Q: The target is bacterial 2-amino-4-hydroxy-6-hydroxymethyldihydropteridine pyrophosphokinase.

Target sequence: MRFTTTNFQFSLLYFYLTTAYLLLGSNLGDRAATLRAAVDYLSQTAGVVTATSGLYETSAWGLEDQPAFLNQAVALETSLTPEQLLAACLATEQRAGRERLVRWGARTLDVDILLYGDLVQDAPSLQIPHPRLPERRFALLPLAEIGAAVAHPALGRTVAQLLAACPDELAVRRV

Starting minibinder: RTVEVAVLVSRVPLPNVDEDGVERLRRGFRRFAARILREFGITADLEVTVERLPGRVLVVVTARRPAQ

Modelled complex:
């Protein structure tokens, strides 16, 4: 990020913005309201939300009903570093838990970084692109709605191509 | 005198942006630029221009300081 200032003349201020793609998921309480509040908070703290997918619901697993997730992909133009963006994601999760008065460790919101520009990073604390993205239909389907042509920087394939090849058979439906 | 400052130029890959989407971008980039300027103690009037280009959107935020 570069800044040039003068008393009577600013030549140019540059903000290096990176397009990051996030996946938001919620499976407790009013899931849609939780996702809306999370998007609003991210737009105040992490950058400019440029696109949101619709809401996608996963089916229940196996022989028992479990709370279904609603998932939503978000495109964000951000000046935050990957680590700063992770901190913003964690703060968003934490705020959702606090505001809902969630009992004992239950988590009402997950915010994952799927992609951060063309960055490929394999650090223990933060892996980008998300290592399970190619295997998760619940992430690829909403992501394809807002970024089908986006290239996976490590695999050299678009999100649309990853979705078409995704082996995950878990049912996901737009709601 | 008026001091003119260009704050932000961004090329956002956004296919199929409609007029509502353009207005949301305008508001979003205005808020973002305002927050950045406040963090650096800069007071300025903001103008946001959004132009549709093939396969992308060009957003330019211009900040102008009032003459002193």

A: Every structure and binding outcome here is a prediction from a modeled interface, not a measurement.

Q: The first trial is Phe29→Leu in the binder's first helix, where the phenylalanine rests against target Val48 and Glu77. Is the variant predicted to be a stronger binder than the start, or a weaker one?

A: A much weaker one. No reliable bound arrangement emerges. Leucine is also hydrophobic, so the flat ring may be what this site needs. The start remains the running best.

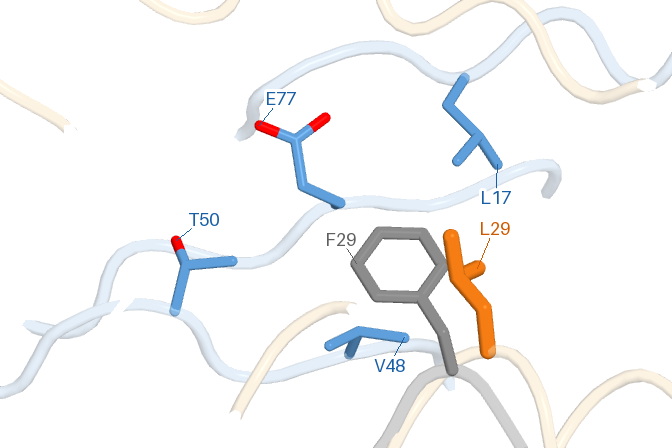
Binder Phe29→Leu, with the old side chain gray, the new one orange, and target Leu17, Val48, Thr50 and Glu77 blue. Here and below, any dashes link polar atoms that lie close in one sampled model; the text counts only contacts that most of the models share.

Q: Consider Phe40→Ala in the same helix, removing a ring that contacts target Phe3. Does it raise, lower, or preserve predicted binding?

A: It raises it, and this becomes the running best. Ala40 has no lasting contact with the target. The ring's contact seems dispensable, though that doesn't explain the gain.

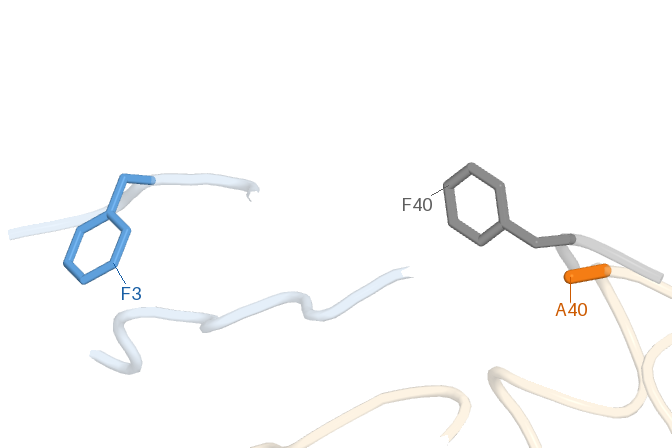
Binder Phe40→Ala beside target Phe3.

Q: Binder Glu4, in the first strand, grazes target Phe10 and Ser11, while binder Phe29 now meets target Leu17, Val48 and Glu77. Does Glu4→Ile with Phe29→Val leave binding intact?

A: No, predicted binding is severely impaired, and the binder cannot be placed with confidence. Losing the ring again is a plausible cause, but Ile4 may contribute.

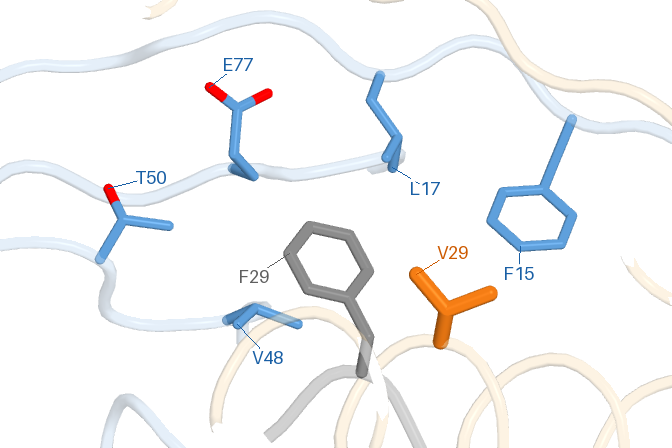
Binder Phe29→Val near target Phe15, Leu17, Val48, Thr50 and Glu77.

Q: Leu8, in the binder's first strand, lies against target Phe15 and Leu17. Relative to the running best, is the Leu8→Val variant tighter or looser?

A: Looser, by prediction. Val8 holds no steady contact, perhaps because it is too short. The binder shifts: its Val3, Val5 and Val7 gain packing against target Ser11, Leu13 and Phe15, while its Val7 leaves target Leu12 and its Pro13 leaves target Thr19.

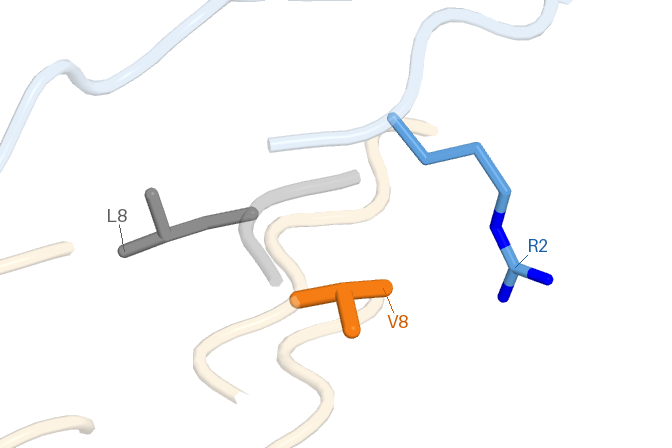
Binder Leu8→Val with target Arg2, the old binder overlaid on the new pose.

Q: Ala67 sits in a binder loop with no stable target contact. What is the verdict on Ala67→Glu: tighter, looser, or the same?

A: Looser in the model. Glu67 finds no steady partner either, so the contacts don't explain the loss.

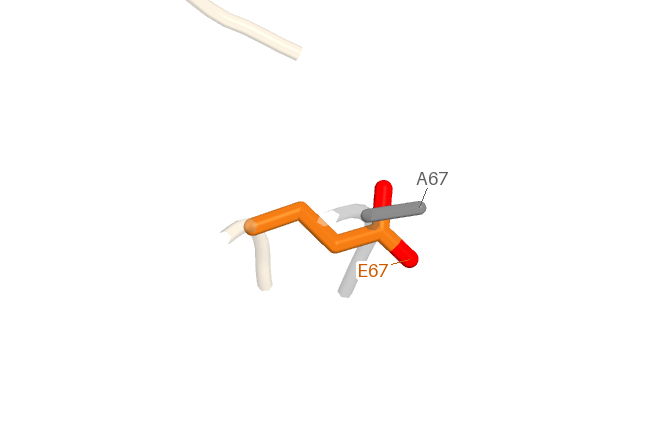
Binder Ala67→Glu, with no target residue close enough to draw.

Q: In the binder's first strand, Leu8 contacts target Phe15 and Leu17, and Val12 contacts target Thr50 and Glu77. Which direction does binding move with Leu8→Phe plus Val12→Tyr?

A: Predicted binding stays about flat, so neither edit is kept. The binder does move, bringing Phe8 onto target Thr50 and Glu77, and Tyr12 onto target Ala149 and Val150. Binder Val5 gains a backbone hydrogen bond with target Phe15, binder Arg11 a salt bridge with target Asp118, and binder Pro15 contact with target Ala51. These may offset lost packing, including that on target Leu12 and Thr19.

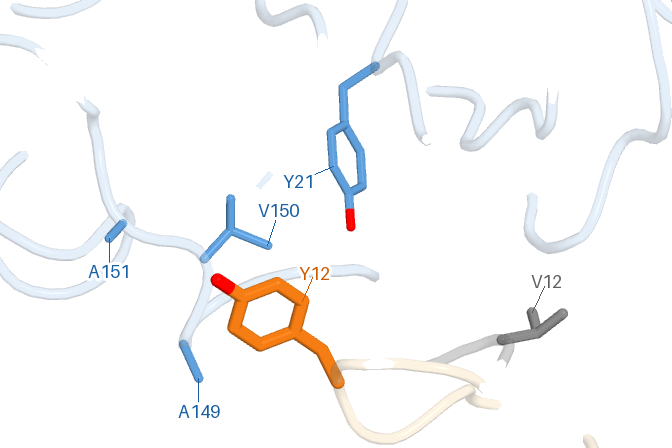
Binder Val12→Tyr near target Tyr21, Ala149, Val150 and Ala151, the old binder overlaid on the new pose.

Q: Val12→Ser comes with Pro13→Gln. The valine touches target Thr50 and Glu77, and the proline, in the following loop, touches target Thr19. Is this a stronger or weaker binder than the running best?

A: Far weaker, the prediction says, with no dependable pose. Two polar replacements may remove useful nonpolar packing, but their effects can't be separated.

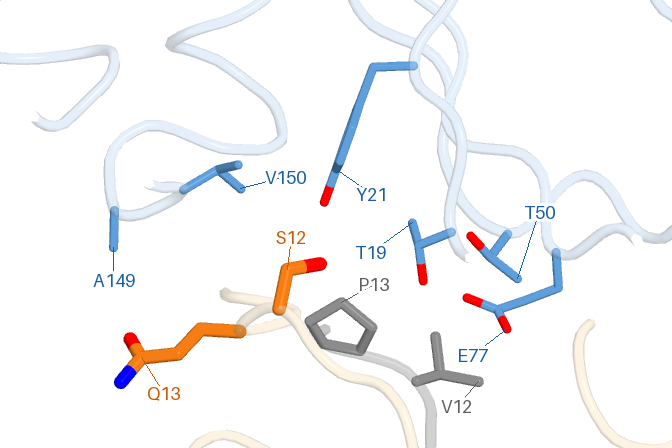
Binder Val12→Ser and Pro13→Gln, overlaid on the earlier pose, near target Thr19, Tyr21, Thr50 and Glu77.

Q: Consider Leu14→Phe in that binder loop, where leucine only brushes target Thr50 and Ala51. Does it raise, lower, or preserve binding?

A: It lowers predicted binding. Phe14 merely skims target Thr50 and the pose shifts, suggesting that the extra bulk finds no useful place to sit.

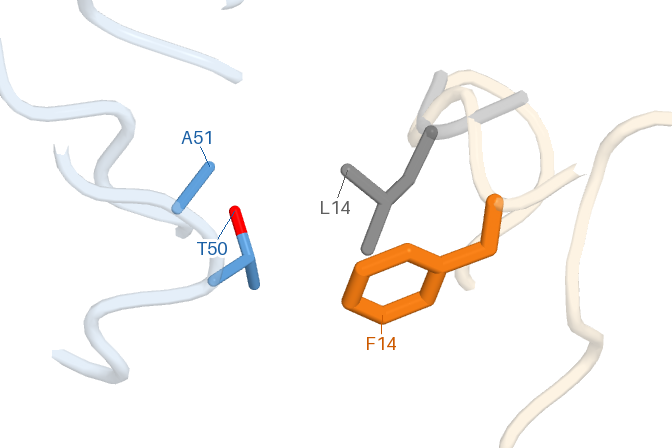
Binder Leu14→Phe beside target Thr50 and Ala51.

Q: In the binder's helix, Phe29 meets target Leu17, Val48 and Glu77, and Arg35 hydrogen-bonds to the backbone of target Gln44. Does Phe29→Leu with Arg35→Ile leave binding intact?

A: No, computed binding falls sharply, and no convincing complex forms. Isoleucine cannot make arginine's side-chain hydrogen bond, but Phe29→Leu alone is already very damaging in the starting design, so the share due to Ile35 is unknown.

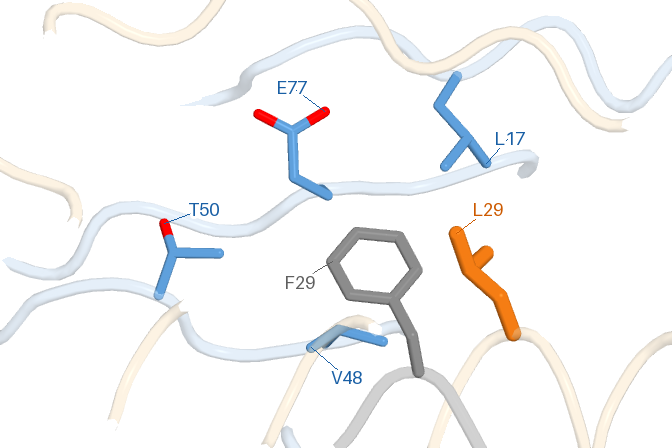
Binder Phe29→Leu among target Leu17, Val48, Thr50 and Glu77.

Q: Leu8→Met changes the strand residue on target Phe15 and Leu17, and Phe29→His changes the helix residue on target Leu17, Val48 and Glu77. With both, is the binder tighter or looser than the running best?

A: Much tighter, by prediction, and both edits carry forward. Met8 keeps leucine's partners, and His29 rests on target Val48. Binder Val5 gains backbone hydrogen bonds with target Ser11 and Leu13, and replaces binder Val7 against target Leu12. Histidine preserves a flat ring, and flexible methionine may let the strand settle, but neither edit can take the credit alone.

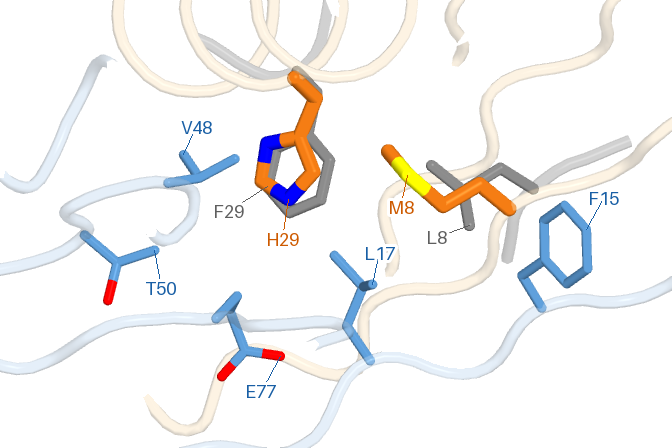
Binder Leu8→Met and Phe29→His with target Phe15, Leu17, Val48, Thr50 and Glu77.

Q: Binder Val7 pairs its backbone with target Leu13 and Phe15 and leans on target Tyr14. Binder Ile36, in the helix, grazes target Ser79. What is the verdict on Val7→Ile with Ile36→Leu?

A: Looser predicted binding. Ile7 keeps those contacts and adds target Leu12, while Leu36 reaches target Phe15. The added packing leaves the loss unexplained.

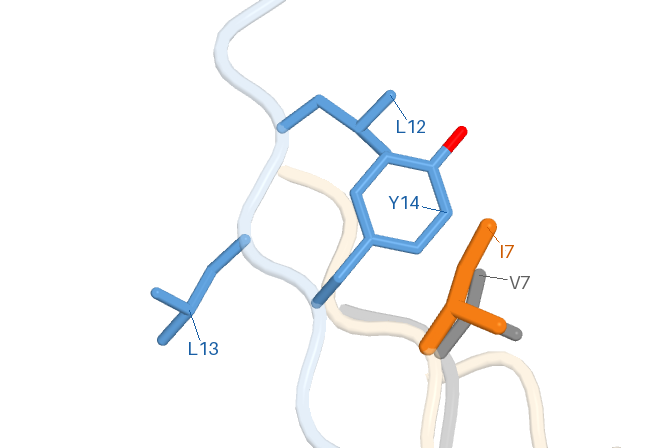
Binder Val7→Ile beside target Leu12, Leu13 and Tyr14.

Q: Phe32, in the binder's helix, covers target Leu17, Gly47 and Val48. Which direction does binding move with Phe32→His?

A: Upward in the model, making this the running best. His32 stays against target Gly47 and Val48 and hydrogen-bonds to target Ser79. A polar ring probably suits this edge of the hydrophobic patch, even though binder Val5 loses its bond to target Ser11 and its contact with target Leu12.

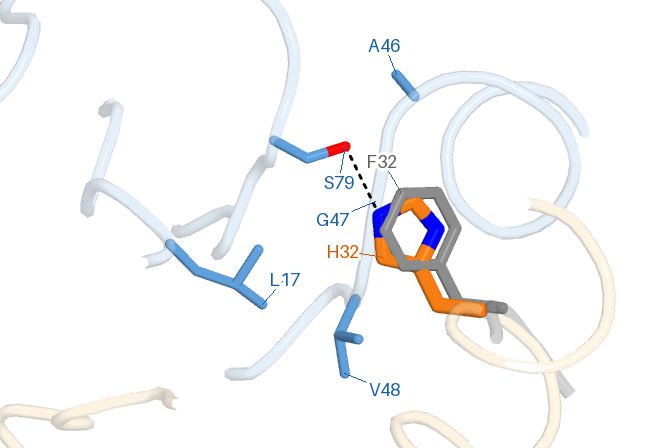
Binder Phe32→His near target Leu17, Gly47, Val48 and Ser79.

Q: Binder Val5 makes a backbone hydrogen bond with target Leu13, and binder Val12 sits on target Thr50 and Glu77. Does Val5→Thr with Val12→Ile give a stronger binder or a weaker one?

A: A weaker one is predicted. Both positions keep their contacts, and Thr5 adds a backbone bond with target Ser11 and packing against target Leu12. However, binder Arg35 loses its hydrogen bond to target Gln44. That may contribute, though it can't be traced to either edit.

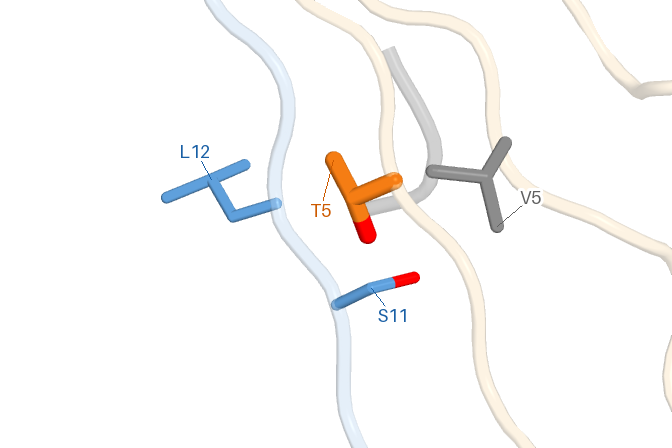
Binder Val5→Thr beside target Ser11 and Leu12.

Q: Consider Val9→Leu with Arg35→Thr. The strand valine pairs its backbone with target Phe15 and Leu17 and touches target Tyr16; the arginine lies against target Gln44 and bonds to its backbone. Is binding raised, lowered, or preserved?

A: Greatly lowered in the prediction, with no trustworthy pose. Threonine is probably too short to replace arginine, and leucine favors strands less than valine does. Either or both could matter.

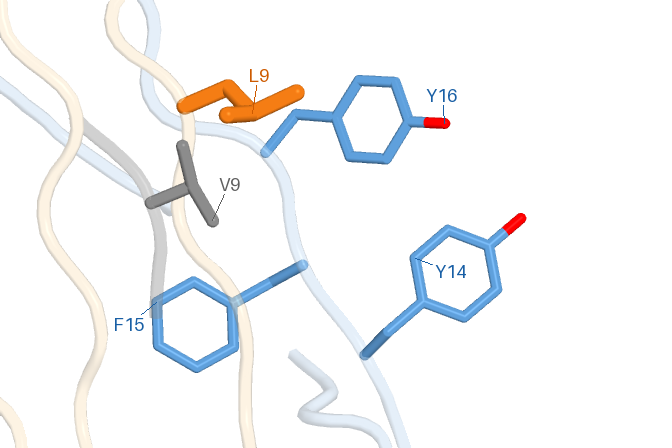
Binder Val9→Leu near target Tyr14, Phe15 and Tyr16.

Q: Does Val5→Leu, at the strand position whose backbone bonds to target Leu13, leave binding intact?

A: Yes, predicted binding is essentially untouched, and the running best stands. Leu5 keeps that bond, and binder Arg35 gains packing and a hydrogen bond with target Thr45. A contact made through the backbone may tolerate this conservative swap.

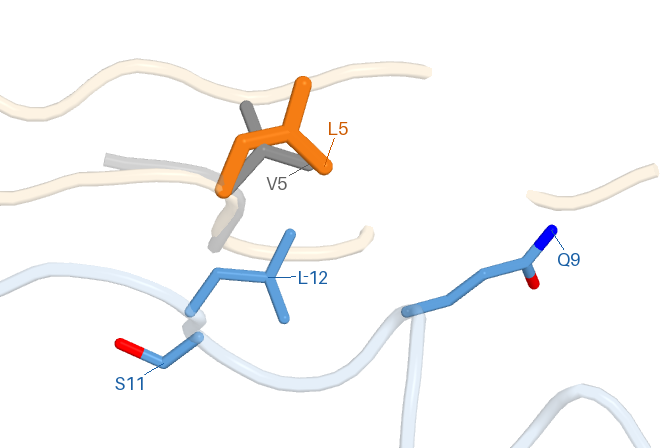
Binder Val5→Leu near target Gln9, Ser11 and Leu12.

Q: Ala6, in the binder's first strand, nestles against target Leu13. Is the Ala6→Ile variant tighter or looser than the running best?

A: It is expected to be looser. Ile6 contacts target Tyr14 instead. Binder Val5 picks up target Phe10, but binder Val5 and Val7 both lose their backbone bonds with target Leu13, and Val7 leaves target Tyr14. The larger side chain likely disrupts the strand pairing.

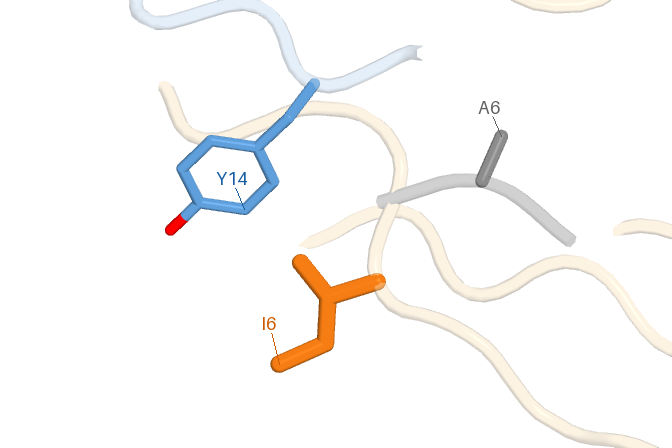
Binder Ala6→Ile with target Tyr14, the old binder overlaid on the new pose.

Q: Binder Val9 has backbone bonds with target Phe15 and Leu17 and rests on target Tyr16. What is the verdict on Val9→Phe: tighter, looser, or the same?

A: About the same by prediction, so valine stays. Phe9 retains those contacts and adds target Tyr14, while binder Arg35 loses its bond to target Gln44. The changes may cancel.

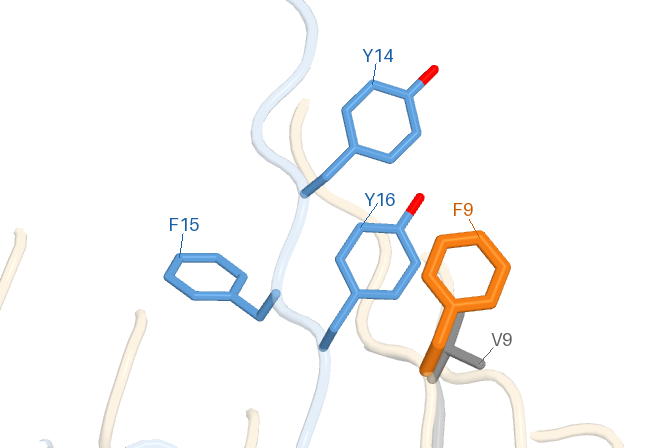
Binder Val9→Phe beside target Tyr14, Phe15 and Tyr16.

Q: Arg65, in the binder's third strand, just brushes target Phe10. Which direction does binding move with Arg65→Thr?

A: Modeled binding stays roughly flat, and the edit isn't kept. Thr65 has no persistent target contact, suggesting that the arginine adds little.

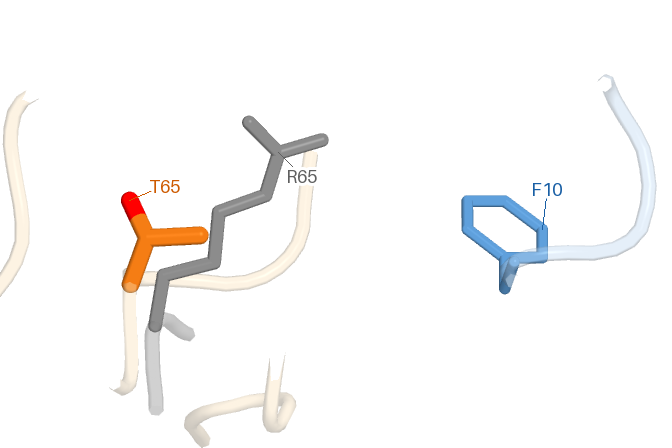
Binder Arg65→Thr near target Phe10.

Q: Which design is best overall?

A: The one carrying Leu8→Met, Phe29→His, Phe32→His and Phe40→Ala. It is predicted to bind far better than the start, with a confidently modeled interface.

Its sequence: RTVEVAVMVSRVPLPNVDEDGVERLRRGHRRHAARILREAGITADLEVTVERLPGRVLVVVTARRPAQ

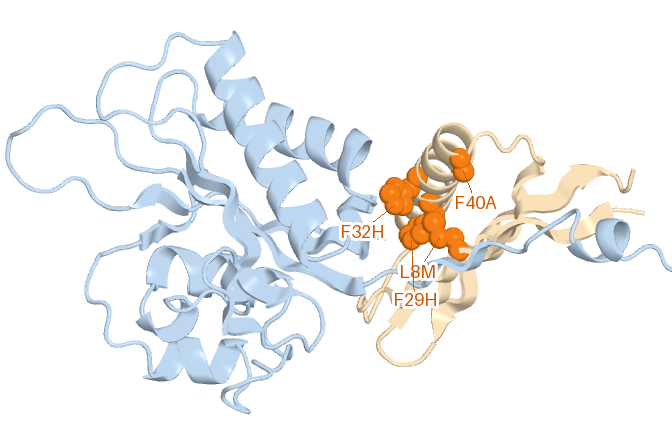
The whole final complex, with the target pale blue, the binder pale orange, and side chains that differ from the start as orange spheres.

Q: What does this target want from a binder?

A: The predictions favor a paired strand with a helix packed alongside. Binder Val5, Val7 and Val9 supply backbone hydrogen bonds to target Leu13, Phe15 and Leu17. Between them, binder position 6 does better with small alanine than with isoleucine, while position 8 suits a hydrophobic side chain long enough to reach target Phe15 and Leu17. Further along, binder Ser10 hydrogen-bonds to target Glu77, and binder Val12, Pro13 and Leu25 provide nonpolar packing around target Thr19 and Thr50.

On the binder's helix, the predictions favor a flat ring at 29 against target Val48, histidine at 32 reaching target Ser79, and alanine over phenylalanine at 40. Binder Arg35 at target Gln44 and binder Ile36 at target Phe15 look worth keeping, though neither is tested alone.

They disfavor aliphatic replacements at binder position 29, bulk at 6 or 14, valine at 8, glutamate at 67, and making 12 and 13 polar together. Extra contacts alone do not ensure better predicted binding, especially when they come at the cost of existing hydrogen bonds.